User: Which surface of the transcription antitermination protein NusB, from Burkholderia pseudomallei, does this 89-residue minibinder cover?

Target: MKKSARRQSRELATQGLYQWLLSNAAPGEIDAQLRGALGYDKADKTLLDTILHGVIREHATLAEAISPSLDRPIDQLSPVERAVLLIATYELTHQIETPYRVIINEAVELAKTFGGSDGYKYVNGVLDKLAVKLRPAETQARRGA

Starting binder: MKDLDKMSQKELIKVLKEKASEVKDALDNGASAKTVVKKLKDPIEVGEDVRKSNPGFSGFLKILKKGKKEGTEETIMDAYDLILMWLSN

A model of the two together, with the target as the first chain:
């Protein structure tokens, strides 16, 4: 059906990060590829650029933040799982006006859309733990999380 | 495909989508690794023409080319996942 511009942006960011993780393409090359891709015109370009470049710029810090919530090294996750977790962690950290449940829901939807298996359950479990650390005010309001 | 040299980038991207869809459909239908490797030839060829004016497709093509060259389950699925993401737009 019709997807929102913000969801379109997250899907394009996932594609760009997948390429970055597997090919080491320069960020500017990824930008150029995404501008030529179908669906780019429908995306929220500001959100796409913010997420894509933010994740690439902060990759080491984001990976470090994610790692305590994983059951294995981050480089042993599928590239889809890594890309989705990096995006969600960036949003939890920086997109403070987006409710954490929306961020987790969008990450689960990305994992469902692009993952071929039950990886979305793993993504959900990791992000539930991570949100307690990154959004303590929101998650503490529910008590006992 | 002799018509590629005269196509606009928009037309080339449309053809690339069609050729990528053929690879996706083959894998969805259980095609062998050998069949998929052969089918990767077309989107790579069209993608080279796309890259001439869209150098950002270098990473996209690198992943597809690795699937074709190595032909392993892992490298083919990497190409498939990228195609799926790209076609979802």
């Amino acid at each position: 059906m019709k997807k929102s511009a913000r969801r379109q942006s997250r899907e394009l960011a996932t594609q760009g990060l997948y390429q970055w993780l597997l090919s080491n393409a320069a960020p500017g090359e990824i930008d150029a590829q995404l501008r030529g891709a179908l669906g780019y015109d429908k995306a929220d370009k500001t959100l796409l650029d913010t997420i894509l470049h933010g994740v690439i710029r902060e990759h080491a810090t984001l990976a470090e933040a994610i790692s305590p919530s994983l059951d294995r090294p981050i480089d042993q996750l599928s590239p889809v799982e890594r890309a989705v977790l990096l995006i969600a962690t960036y949003e939890l950290t920086h997109q403070i006006e987006t409710p954490y449940r929306v961020i987790i829901n969008e990450a689960v939807e990305l994992a469902k859309t692009f993952g071929g298996s039950d990886g979305y359950k793993y993504v959900n479990g990791v992000l539930d733990k991570l949100a307690v650390k990154l959004r303590p005010a929101e998650t503490q309001a529910r008590r006992g999380a | 495909m002799k018509d590629l040299d005269k196509m606009s980038q928009k037309e080339l991207i449309k053809v690339l989508k069609e050729k990528a869809s053929e690879v996706k459909d083959a894998l969805d239908n259980g095609a062998s690794a050998k069949t998929v490797v052969k089918k990767l030839k077309d989107p790579i060829e069209v993608g080279e023409d796309v890259r001439k004016s869209n150098p950002g497709f270098s990473g996209f093509l690198k992943i597809l080319k690795k699937g074709k060259k190595e032909g392993t389950e892992e490298t083919i699925m990497d190409a498939y996942d990228l195609i799926l993401m790209w076609l979802s737009n």

Model: It covers a mostly helical patch around NusB's Gln15, Tyr18, Gln19 and Leu22, flanked by Leu38 and Phe114, chiefly with its third and fourth helices. All structures and binding outcomes here are computed, so experiments might show otherwise.

User: The binder's Asp78 touches NusB's Tyr18 and Leu22, and its Met85 lies against NusB's Thr14, Gln15, Tyr18 and Phe114. Does valine in place of both compromise predicted binding?

Model: Yes, severely. No reliable bound structure emerges. Short, branched valine suits helices poorly and may lack methionine's reach, but neither change can be blamed alone.

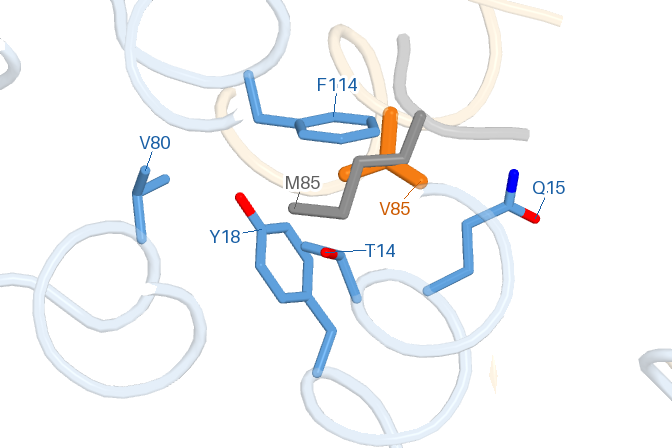
Valine in place of Met85, with the old side chain gray, the new one orange, and NusB's Thr14, Gln15, Tyr18 and Phe114 blue. Each close-up shows one of several predicted models, with close polar atoms joined by dashes; the text follows the consensus of the predictions, so the two can differ.

User: The binder's Leu84 grazes NusB's Thr113. Is predicted binding lower or higher with lysine in its place?

Model: Essentially the same. Lysine only brushes NusB's Phe114, so it probably adds little here.

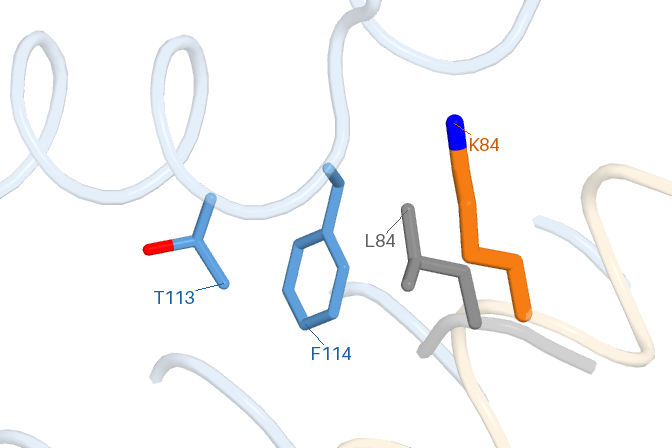
Lysine in place of Leu84, with NusB's Thr113 and Phe114.

User: Would phenylalanine in place of Met85, which rests on NusB's Tyr18 and its neighbours, tighten or loosen the modelled grip?

Model: Loosen it greatly, leaving the binder's placement uncertain. A rigid ring may not fit where flexible methionine does.

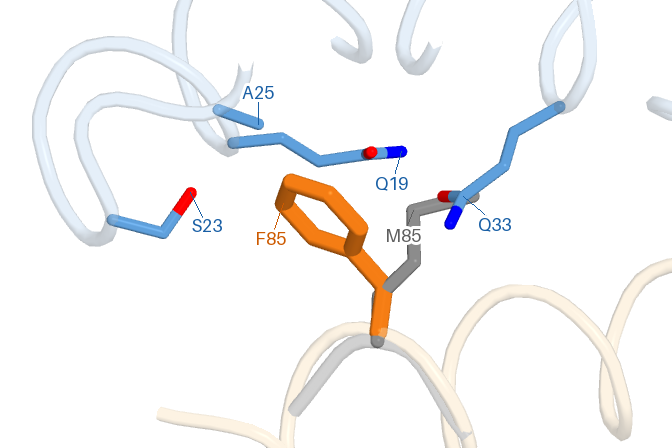
Phenylalanine in place of Met85, the old binder overlaid on the new pose, with NusB's Gln19, Ser23, Ala25 and Gln33.

User: Could phenylalanine in place of Trp86, a fourth-helix residue lying against NusB's Gln15, give a tighter hold?

Model: No, the predicted hold is far looser, with no dependable structure to explain why.

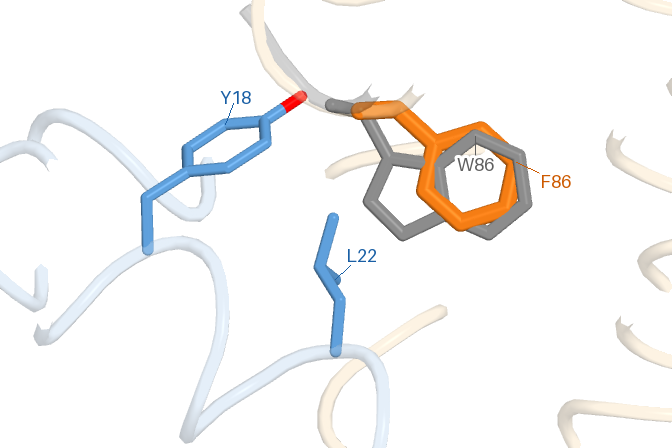
Phenylalanine in place of Trp86, the old binder overlaid on the new pose, with NusB's Tyr18 and Leu22.

User: The binder's Lys17 touches NusB's Leu38, and its Phe60 has a backbone hydrogen bond to NusB's Gln19. Do methionine in place of Lys17 and leucine in place of Phe60 weaken or strengthen the grip?

Model: They weaken the predicted grip. Both contacts persist, but among other shifts, the binder's Lys62 and Asp78 lose hydrogen bonds to NusB's Ser23 and Tyr18. Those losses may outweigh the bonds gained elsewhere.

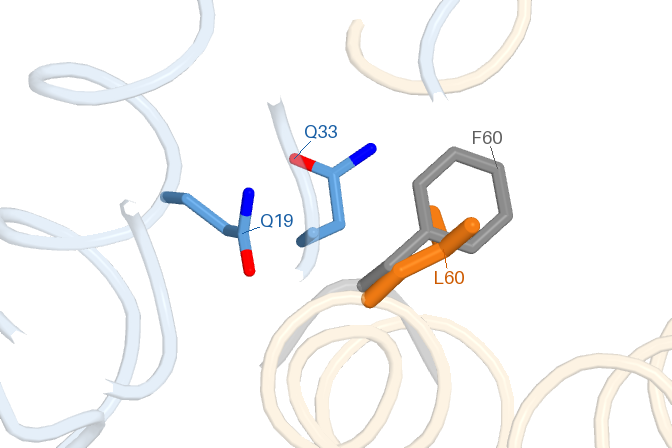
Leucine in place of Phe60, with NusB's Gln19 and Gln33.

User: Tell me whether affinity is gained or lost with asparagine in place of Ser8, a loop residue without lasting target contact, plus phenylalanine in place of Trp86, beside NusB's Gln15.

Model: Neither; predicted affinity is about unchanged. The binder's Phe86 and Ile13 reach NusB's Leu38, while its Asn89 loses a hydrogen bond to NusB's Gln15. Asn8 stays off the target, so its contacts don't explain why this mutant fares better than Phe86 alone.

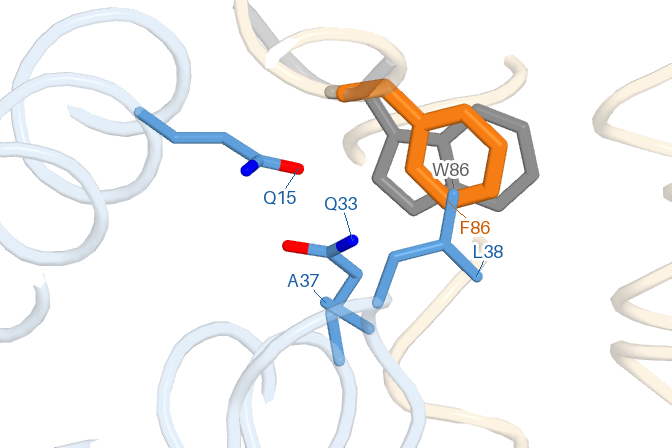
Phenylalanine in place of Trp86, with NusB's Gln15, Gln33, Ala37 and Leu38.

User: The binder's terminal Asn89 hydrogen-bonds to NusB's Gln8 and Gln15 and touches Leu12 and Leu38. Does glutamine in its place compromise predicted binding?

Model: Yes. Glutamine keeps NusB's Leu12 and Gln15 but loses Gln8 and Leu38, perhaps because its extra length displaces the amide.

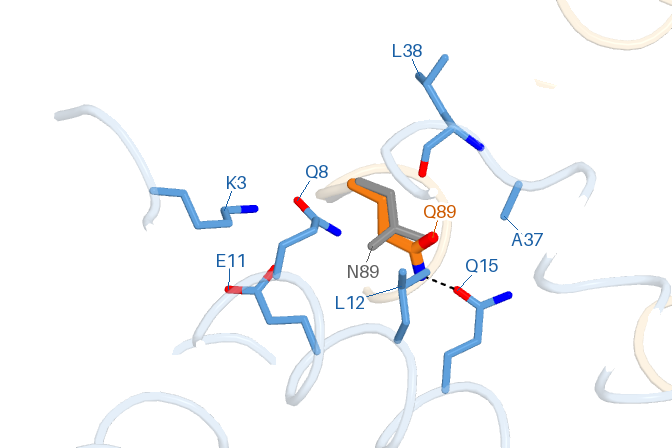
Glutamine in place of Asn89, with NusB's Gln8, Leu12, Gln15 and Leu38.

User: Is predicted binding lower or higher with lysine in place of Leu84, near NusB's Thr113, and phenylalanine in place of Trp86, against NusB's Gln15?

Model: Much higher. This mutant replaces the start as the best design so far, and both changes carry forward. Lys84 lies against NusB's Phe114 and hydrogen-bonds to its backbone, while Phe86 only skims NusB's Gln15 and Gln33. The binder's Asn54 and Ser88 gain hydrogen bonds to NusB's Ala32 backbone and Glu11. Neither change helps alone, so perhaps the smaller ring lets the helix settle where lysine can reach.

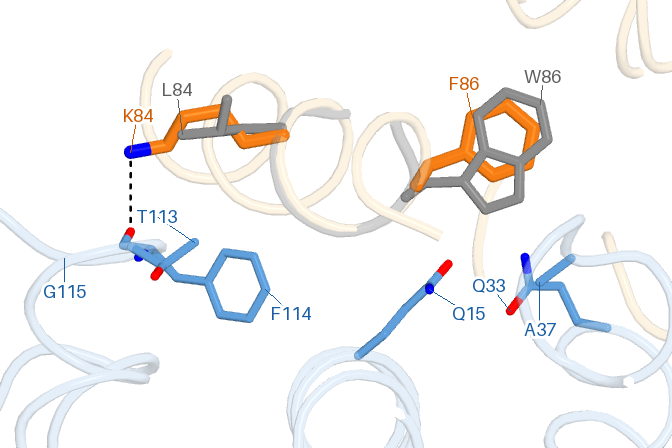
Lysine in place of Leu84 and phenylalanine in place of Trp86, with NusB's Gln15, Gln33, Thr113 and Phe114.

User: Gly59, in the binder's third helix, lightly touches NusB's Gln19, Ser23 and Ala25. Would tyrosine in its place tighten or loosen the grip?

Model: It is predicted to loosen it sharply, with no convincing docked arrangement. There is probably too little room for a ring.

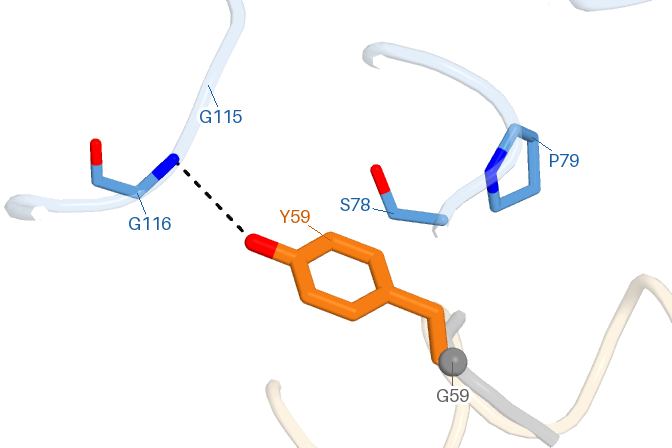
Tyrosine in place of Gly59, the old binder overlaid on the new pose, with NusB's Ser78, Pro79, Gly115 and Gly116.

User: Could aspartate in place of Gly59, facing that same patch, give a tighter hold?

Model: No, the computed hold is far looser, and the placement again uncertain. Burying a charge in close quarters may be costly.

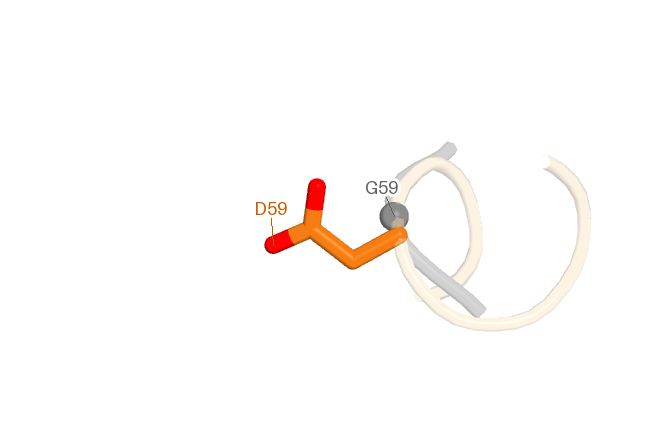
Aspartate in place of Gly59, the old binder overlaid on the new pose.

User: The binder's Asp81 sits against NusB's Tyr18 and Val80. Does asparagine in its place weaken or strengthen the grip?

Model: It greatly strengthens the predicted grip and joins the best design so far. Asn81 keeps both contacts, while the binder's Phe57 and Phe86 reach NusB's Gly36 and Leu38, and some contacts elsewhere lapse. A neutral amide probably suits these largely nonpolar neighbours better than a charge does.

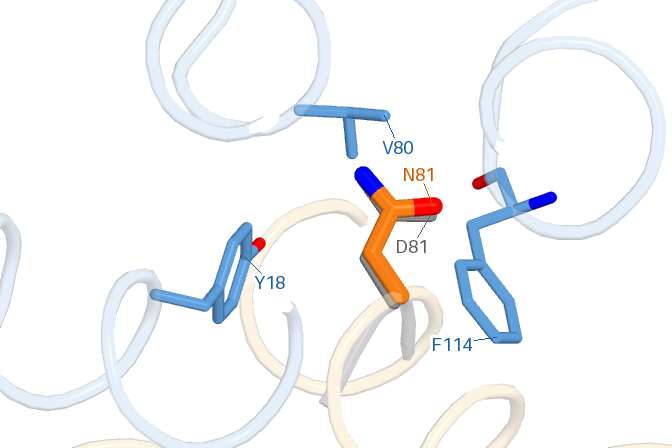
Asparagine in place of Asp81, with NusB's Tyr18, Val80 and Phe114.

User: The binder's Asn89 now touches NusB's Leu38 and Gly39. Tell me whether the mutant with tyrosine in its place gains or loses affinity.

Model: It gains slightly in predicted affinity, and the change is kept. Tyr89 rests on NusB's Leu38, and the hydrogen bond from the binder's Ser88 to NusB's Lys3 moves from backbone to side chain. The ring may cover the leucine a little better.

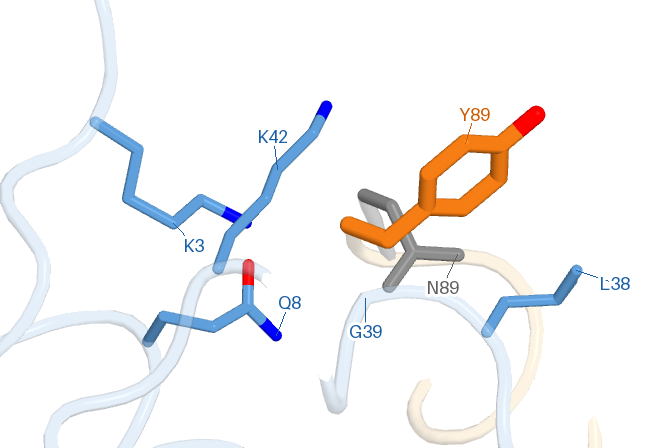
Tyrosine in place of Asn89, with NusB's Lys3, Leu38 and Gly39.

User: The binder's Phe86 touches NusB's Leu38, and its Ser88 hydrogen-bonds to NusB's Lys3 and Glu11 and touches Phe114. Do leucine in place of Phe86 and tyrosine in place of Ser88 compromise binding relative to the best design so far?

Model: Yes, predicted binding falls steeply. Tyr88 keeps serine's partners, but Leu86 has no lasting contact, and the binder's Ile13 and Lys17 leave NusB's Leu38. Uncovering that leucine may be the cost, though either change could be responsible.

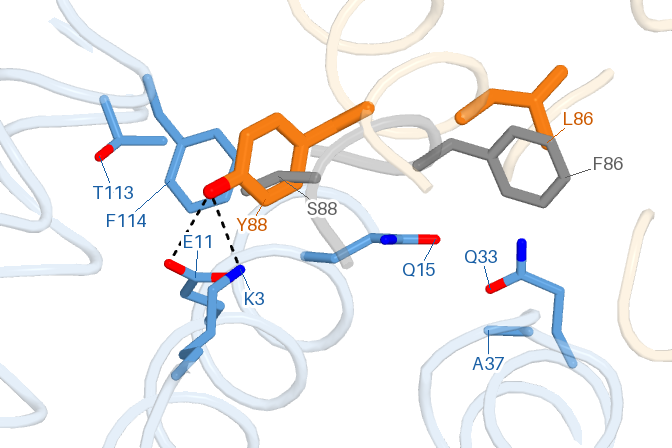
Leucine in place of Phe86 and tyrosine in place of Ser88, with NusB's Lys3, Glu11, Gln15 and Phe114.

User: Is predicted binding lower or higher with leucine in place of Phe86 and glutamine in place of Tyr89, replacing rings that both touch NusB's Leu38?

Model: Much lower. Leu86 merely grazes NusB's Gln15, while Gln89 hydrogen-bonds to it and touches NusB's Leu12 and Ala37. Lost packing around the target's Leu38 again seems a likely cause, though the changes aren't separated.

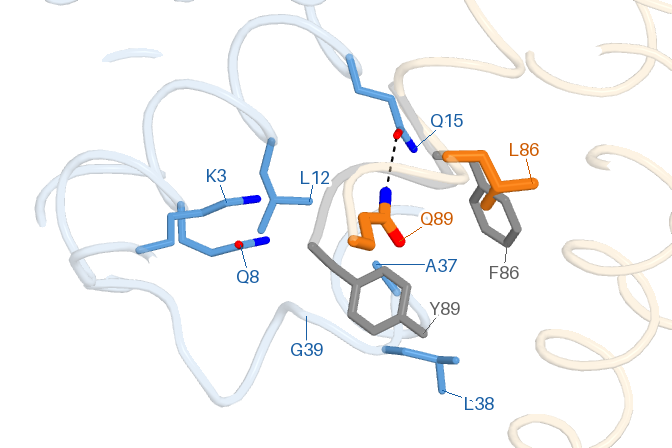
Leucine in place of Phe86 and glutamine in place of Tyr89, with NusB's Leu12, Gln15, Ala37 and Leu38.

User: Would tryptophan in place of Leu82, which sits against NusB's Tyr18, tighten or loosen the modelled grip?

Model: Loosen it greatly, with no trustworthy complex. Tryptophan is probably too bulky for this central position.

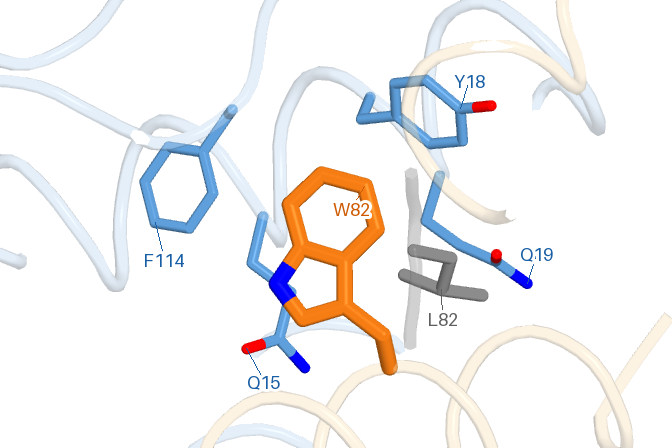
Tryptophan in place of Leu82, with NusB's Gln15, Tyr18, Gln19 and Phe114.

User: Could alanine in place of Gly59, which skims NusB's Gln19, Ser23 and Ala25, give a tighter hold?

Model: No, the predicted hold stays similar, so glycine remains. Ala59 makes a backbone hydrogen bond to NusB's Glu29, while the binder's Lys62 and Ile63 leave NusB's Ser23. A methyl group apparently fits where tyrosine and aspartate do not.

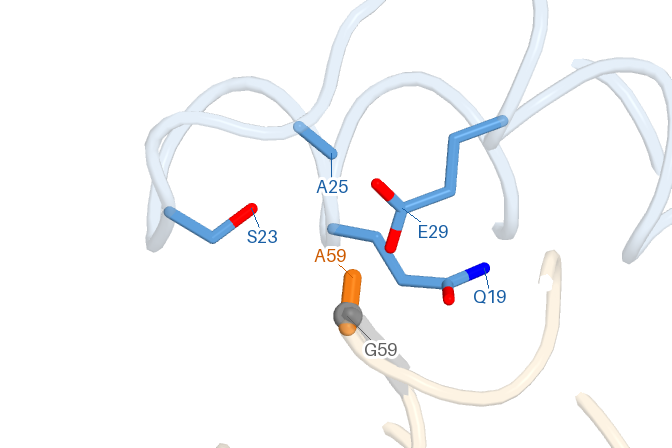
Alanine in place of Gly59, with NusB's Gln19, Ser23, Ala25 and Glu29.

User: Which design is best overall, and what does NusB want from a binder?

Model: The best carries Asn81, Lys84, Phe86 and Tyr89, and is predicted to bind far better than the start: MKDLDKMSQKELIKVLKEKASEVKDALDNGASAKTVVKKLKDPIEVGEDVRKSNPGFSGFLKILKKGKKEGTEETIMDAYNLIKMFLSY

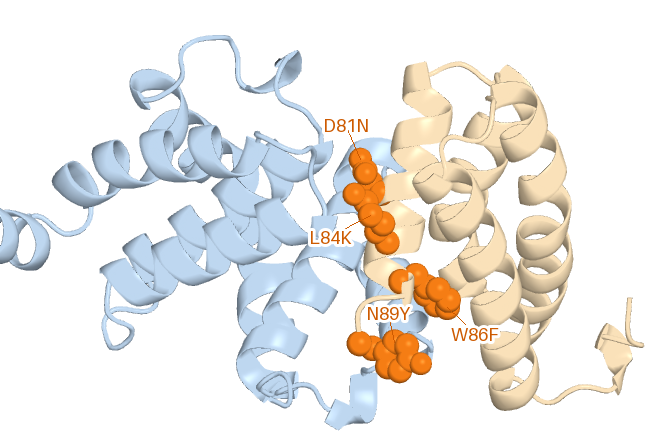
The final complex, with NusB pale blue, the binder pale orange, and side chains that differ from the start as orange spheres.

The predictions favor a fourth helix that surrounds NusB's Tyr18 with flexible Met85, medium-sized Leu82 and neutral Asn81, supported by Asp78. They favor the binder's Lys84 bonding to the backbone of NusB's Phe114, a benefit seen only together with Phe86, and aromatic rings at binder positions 86 and 89 over NusB's Leu38. The binder's Ser88 and Asn54 add hydrogen bonds, while its Phe57, Phe60 and Ile63 supply nonpolar packing from the third helix.

They argue against bulk or negative charge at binder position 59, large rings at 82 or 85, and combinations that uncover NusB's Leu38. Changes are best judged in context, since one that is unfavorable alone can help alongside another.